The target is a bacterial protein containing an N-acetyltransferase domain, and the binder is a 65-residue minibinder with two helices.

Target sequence: MQIQNNFNHHKQQSFSGINIAKSTNCIKNIETNIDLFEITNKDKTFLNKLRASVKMNELMPNSRITKAEFDRWQEMLNLALDKAQNKDRKCIIAAKDKKPCGIITFHPGQNKYYLDCICTWPVETGKKVTLAGQTLFKQMFTDFLNSKANILDLTAILNGPFDTVSKYSKLGFKQIGGENWLVAMRTNRDTTEKTMKKLDNIINTTKANNNDDVNLLNVLEV

Starting binder sequence: GLLQKIKDLVEEHKRIYKKVVKARRDADTGSSEEEAQARDRHILEVVDINLKLKIKALIAEYLAQ

The site spans a helical stretch of the target from Asp71 to Lys83, strands carrying His107, Tyr114, Asp116, Asp153 and Thr155, and a hairpin around Asn180 and Trp181. Binder helix 1 lies along the hairpin, while helix 2 crosses the strands and the helical stretch. Residues numbered up to 65 below are the binder's, and all higher numbers are the target's.

All structures and outcomes here are model predictions, not experimental measurements. Each variant is built on and compared with the working design, the best one so far.

For R39K/I43R, the predicted verdict is a large loss. Arg39 originally rests on the target's Tyr114, near the like charge of Lys112, and Ile43 just grazes Tyr114, Thr155 and Leu182. The variant cannot be placed reliably, so its contacts are unknown. A long, charged arginine may fit poorly among these uncharged neighbors, but the two mutations are not separated.

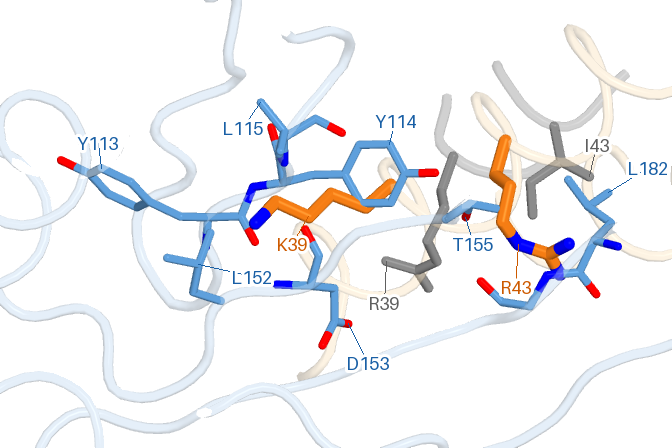
R39K/I43R laid onto the earlier design's pose near Tyr114, Thr155 and Leu182, with old side chains gray, new ones orange and target residues blue. Here and below, any dashes link polar atoms that lie close in one sampled model; the discussion ignores those that don't recur across predictions.

The predicted outcome of I43M/K54L is a loss of binding. Met43 reaches Thr155 and Leu182, and Leu54 removes a positive charge beside the target's Arg72. Both look helpful locally, but on helix 1, Arg24 loses its packing and salt bridge with Asp153, which may outweigh them.

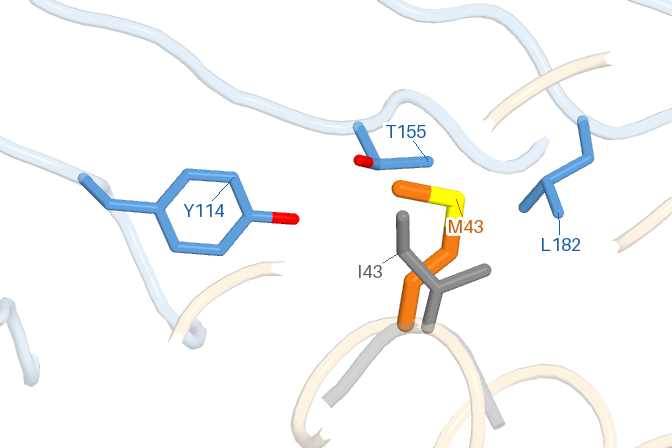
I43M with target residues Tyr114, Thr155 and Leu182.

H13M is predicted to weaken binding greatly. Met13 leans on the target's Trp181, which His13 only brushes. However, Glu12 loses its hydrogen bond to Asn180, and Ile16 and Val20 lose contact with Glu179 and Gly178. The substitution seems to shift helix 1 against the hairpin, trading several contacts for one closer fit.

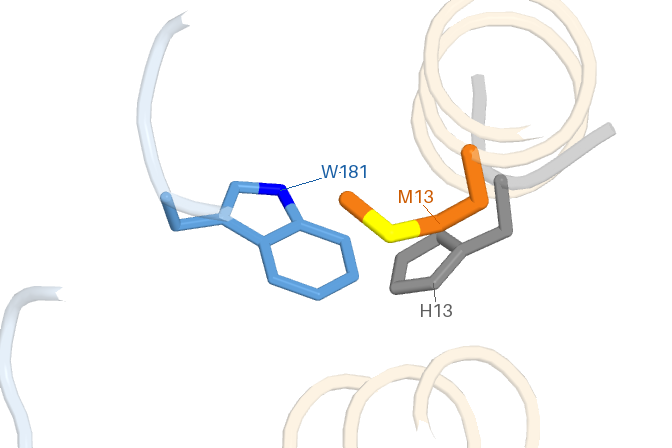
H13M with the target's Trp181.

Taken as a pair, D28Y/I49R appears to disfavor binding in the model. Tyr28, in the binder's loop, gives up a salt bridge to Lys112 and lies against Lys112, Ile151 and Arg186. Arg49 keeps the Leu79 contact of Ile49 and forms salt bridges with Glu75 and Asp82. These contacts do not explain the loss, though exposed salt bridges often repay little of the cost of displacing water.

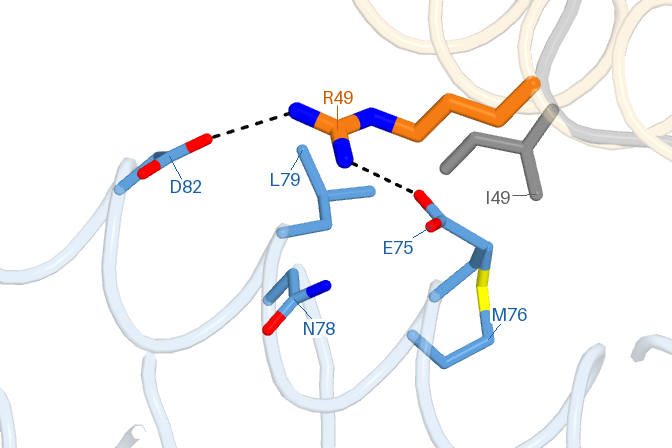
I49R with target residues Glu75, Met76, Leu79 and Asp82.

With R39Y/N50V, the modelled complex strengthens. Tyr39 removes the positive charge beside Lys112, packs against His107, Lys112 and Tyr114, and hydrogen-bonds to His107 and the Lys112 backbone. A neutral ring with a polar tip plausibly suits this aromatic, basic patch better than arginine. Val50 stays on Trp181 but lacks the hydrogen bonds Asn50 makes to Arg72 and Asn159. This variant becomes the working design.

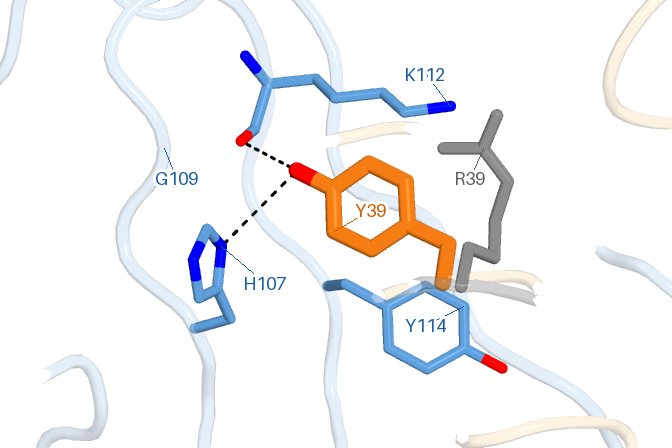
R39Y with target residues His107, Gly109, Lys112 and Tyr114.

The computed verdict on D28A/H42F is a loss. Ala28 cannot form the salt bridge to Lys112. Phe42, in the middle of helix 2, keeps the packing of His42 against Leu79, Lys83, Tyr114 and Asp116 and adds Cys117, but it cannot hydrogen-bond to the Asp116 backbone. Val46 and Val47 also slip off Ile157 and Trp181. Either missing polar interaction could be responsible.

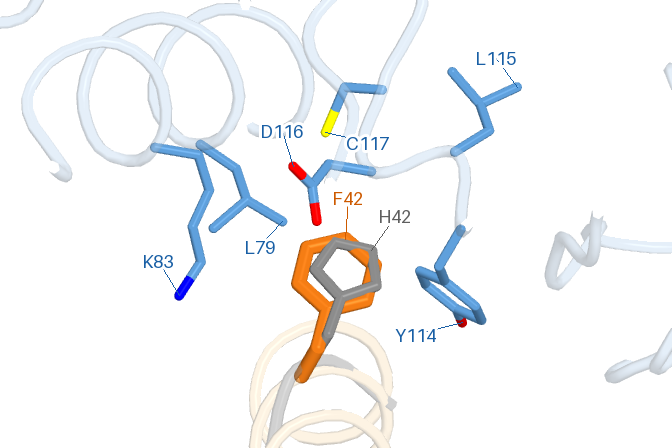
H42F with target residues Leu79, Lys83, Tyr114, Asp116 and Cys117.

The expected outcome of H13F/E35S is weaker binding. Phe13 sits against Trp181, as His13 does in the working design, so the larger ring finds no new partner. Ser35, early in helix 2, gives up the faint contacts of Glu35 with His107, Gly109 and Gln110. Neither change offers an obvious explanation.

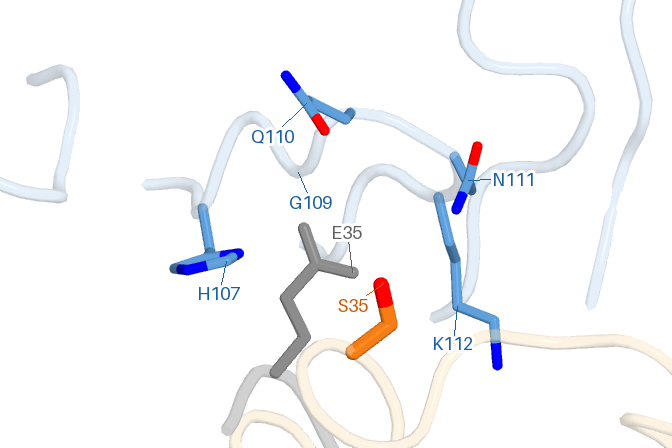
E35S from H13F/E35S, with target residues His107, Gly109 and Gln110.

E35S alone leaves predicted binding about as it is, and it is not carried forward. Ser35 again has no lasting contact, and in both variants Asp28 pairs with Arg186 while approaching the like-charged Asp153. That points to H13F as the cause of the previous loss. Both hydrophobic replacements for His13 thus fare worse, perhaps because its compact, polar ring helps seat helix 1.

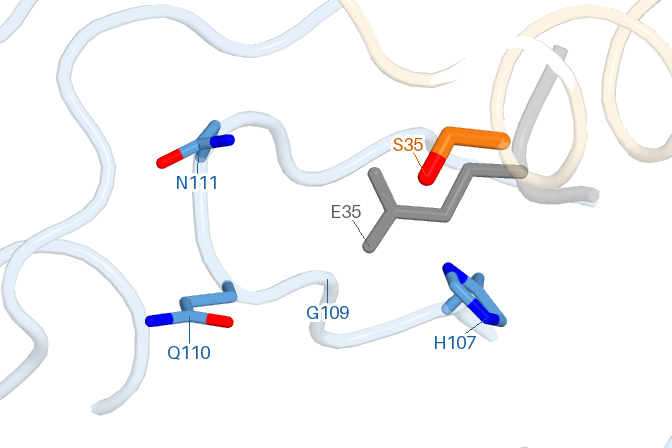
E35S with target residues His107, Gly109, Gln110 and Asn111.

Taken on its own, I49F appears binding-neutral in the prediction, so Ile49 stays. The ring keeps contact with Glu75 but exchanges Leu79 for Met76 and Ile157. Val46 gains Thr155 and Leu182, while hydrogen bonds from Glu12 to Asn180 and from Gly30 to Asn111 disappear. The gains and losses seem to cancel.

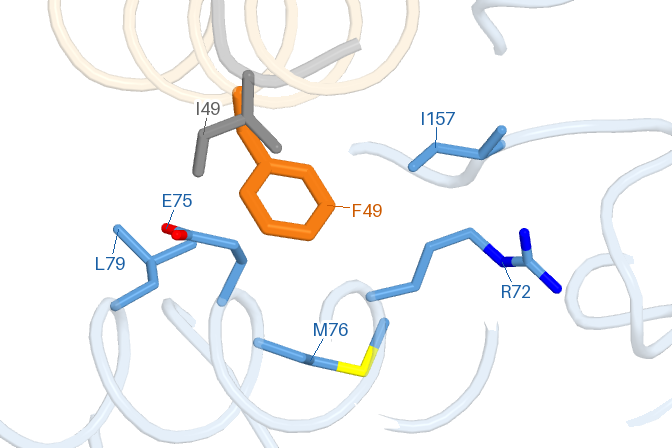
I49F with target residues Glu75, Met76, Leu79 and Ile157.

With E12Q/A27S, the modelled complex holds about as before, and neither mutation is kept. Gln12 only skims Asn180, where Glu12 makes a hydrogen bond, suggesting that this bond is worth little. Position 27, at the end of helix 1, binds Arg186 through its backbone, which serine does just as alanine does.

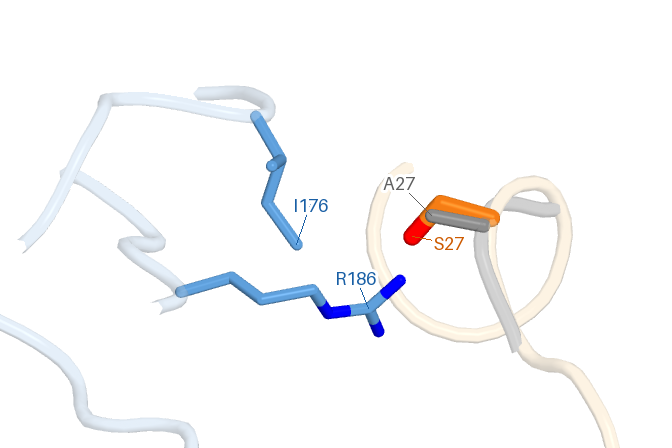
A27S with target residues Ile176 and Arg186.

For H42D, the predicted verdict is a large loss. No dependable pose remains, so there are no new contacts to inspect. Aspartate removes the ring that fits among Leu79, Lys83 and Tyr114, and it would put a negative charge beside the target's Asp116. Together with the Phe42 variant, this suggests that the position needs both bulk and a hydrogen-bonding group.

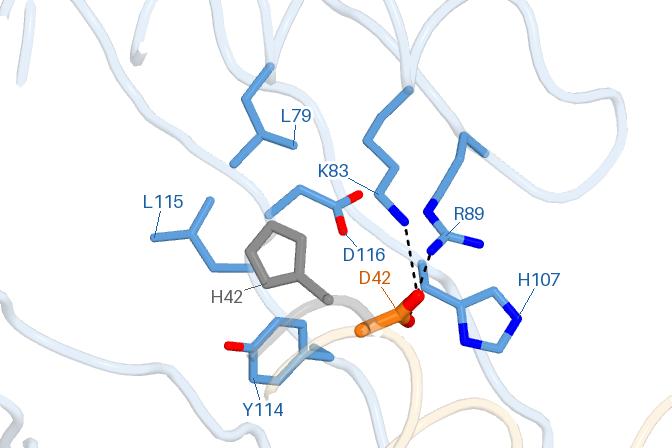
H42D with target residues Leu79, Lys83, Tyr114 and Asp116.

The computed outcome of E12N/R15N is no real change, and the working design stands. The shorter side chains give up the hydrogen bond from Glu12 to Asn180 and the salt bridge from Arg15 to Glu179. These links at the edge of the interface probably contribute little because water competes for them.

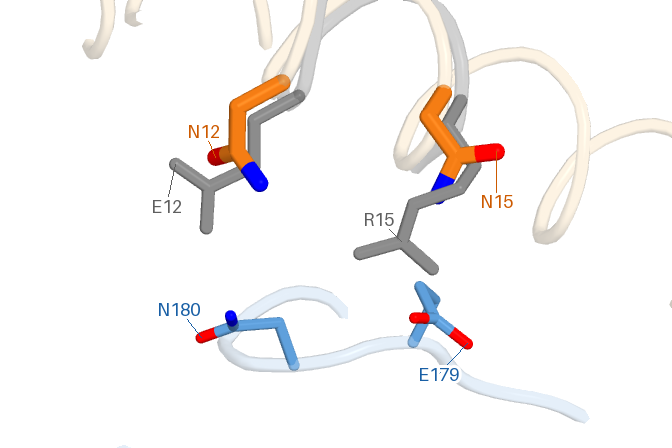
E12N/R15N with target residues Glu179 and Asn180.

R24Y is predicted to strengthen binding. In the working design, Arg24 no longer has its original salt bridge to Asp153 and merely sits near the positive Lys112. Tyr24 lays its ring against Asp153, Ile176 and Ala184, and hydrogen-bonds to Thr155 and the Leu154 backbone. It likely helps by replacing charge repulsion with packing and polar anchoring on the target's strands. This variant becomes the working design.

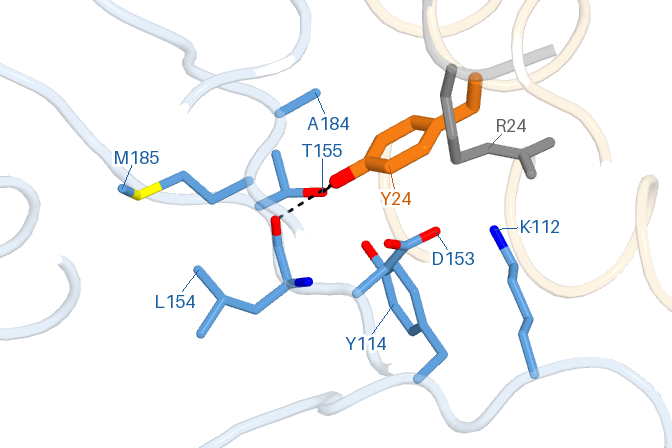
R24Y with target residues Lys112, Asp153, Leu154, Thr155 and Ala184.

Taken together, S32T/V50N appears neutral for predicted binding and is not adopted. Position 32, in the binder's loop, makes no sustained contact as either serine or threonine. Asn50 restores the starting hydrogen bonds to Arg72 and Asn159 and still touches Trp181, without evident benefit.

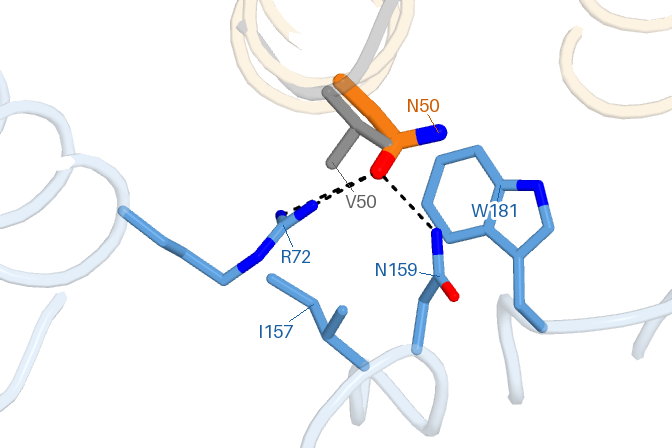
V50N from S32T/V50N, with target residues Arg72, Ile157, Asn159 and Trp181.

Owing to E12L/Y24F, the modelled complex weakens. Leu12 trades the Asn180 hydrogen bond for contact with Trp181. Phe24 keeps the ring packing and adds Tyr114 but, lacking a hydroxyl, loses the bonds to Leu154 and Thr155. Since position 12 tolerates glutamine and asparagine in earlier variants, the hydroxyl is the likelier cause, although Leu12 is not tested alone.

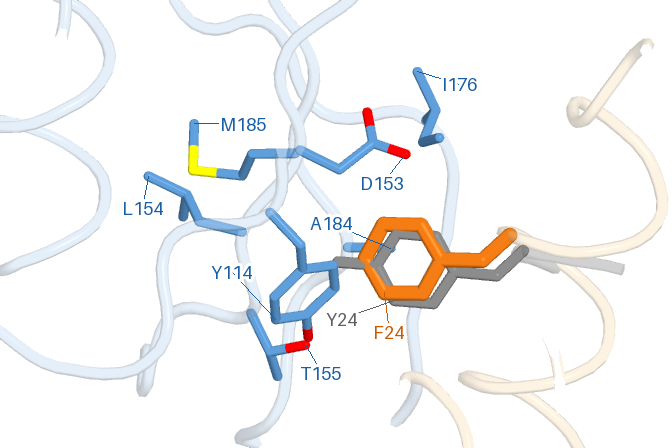
Y24F with target residues Tyr114, Asp153, Leu154, Thr155, Ile176 and Ala184.

For V50N alone, the predicted verdict is neutral, so Val50 stays. The hydrogen bonds to Arg72 and Asn159 return, while His13 and Glu35 lose their packing on Trp181 and His107. With valine and asparagine about equal here, the earlier gain from R39Y/N50V probably comes from Tyr39.

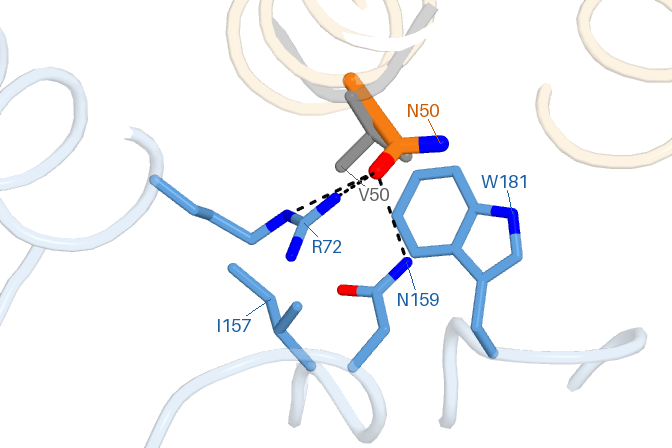
V50N with target residues Arg72, Ile157, Asn159 and Trp181.

The best design overall carries R24Y/R39Y/N50V. It is predicted to bind far better than the starting design, and its interface is modelled with confidence.

Final binder sequence: GLLQKIKDLVEEHKRIYKKVVKAYRDADTGSSEEEAQAYDRHILEVVDIVLKLKIKALIAEYLAQ

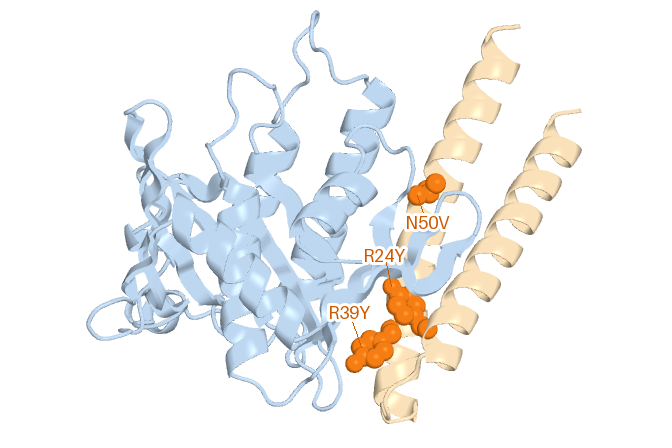
The final complex, with the target pale blue, the binder pale orange and the side chains that differ from the start as orange spheres.

Against this target, the predictions favor rings that both pack and make polar contacts. Binder position 24 suits tyrosine, with its hydroxyl reaching Leu154 and Thr155. Position 39 also suits tyrosine, against His107, Lys112 and Tyr114. His42 is best kept for its packing and its bond to the Asp116 backbone, and His13 is best kept beside Trp181.

Nonpolar side chains supply much of the remaining interface: Ile16 and Val20 on the hairpin, Val46 on Ile157, and Ile49 and Leu53 on the target's helical stretch, alongside salt bridges from Glu45 to Lys83 and Lys52 to Glu75. Position 49 accepts phenylalanine, position 50 takes valine or asparagine, and positions 12, 15, 27, 32 and 35 tolerate the polar substitutions tried.

The predictions disfavor aspartate at 42, methionine or phenylalanine at 13 and, probably, positive charge beside Lys112 or removal of the Tyr24 hydroxyl. Replacing Asp28 or Ile43 also calls for caution, although those losses come only from paired mutations.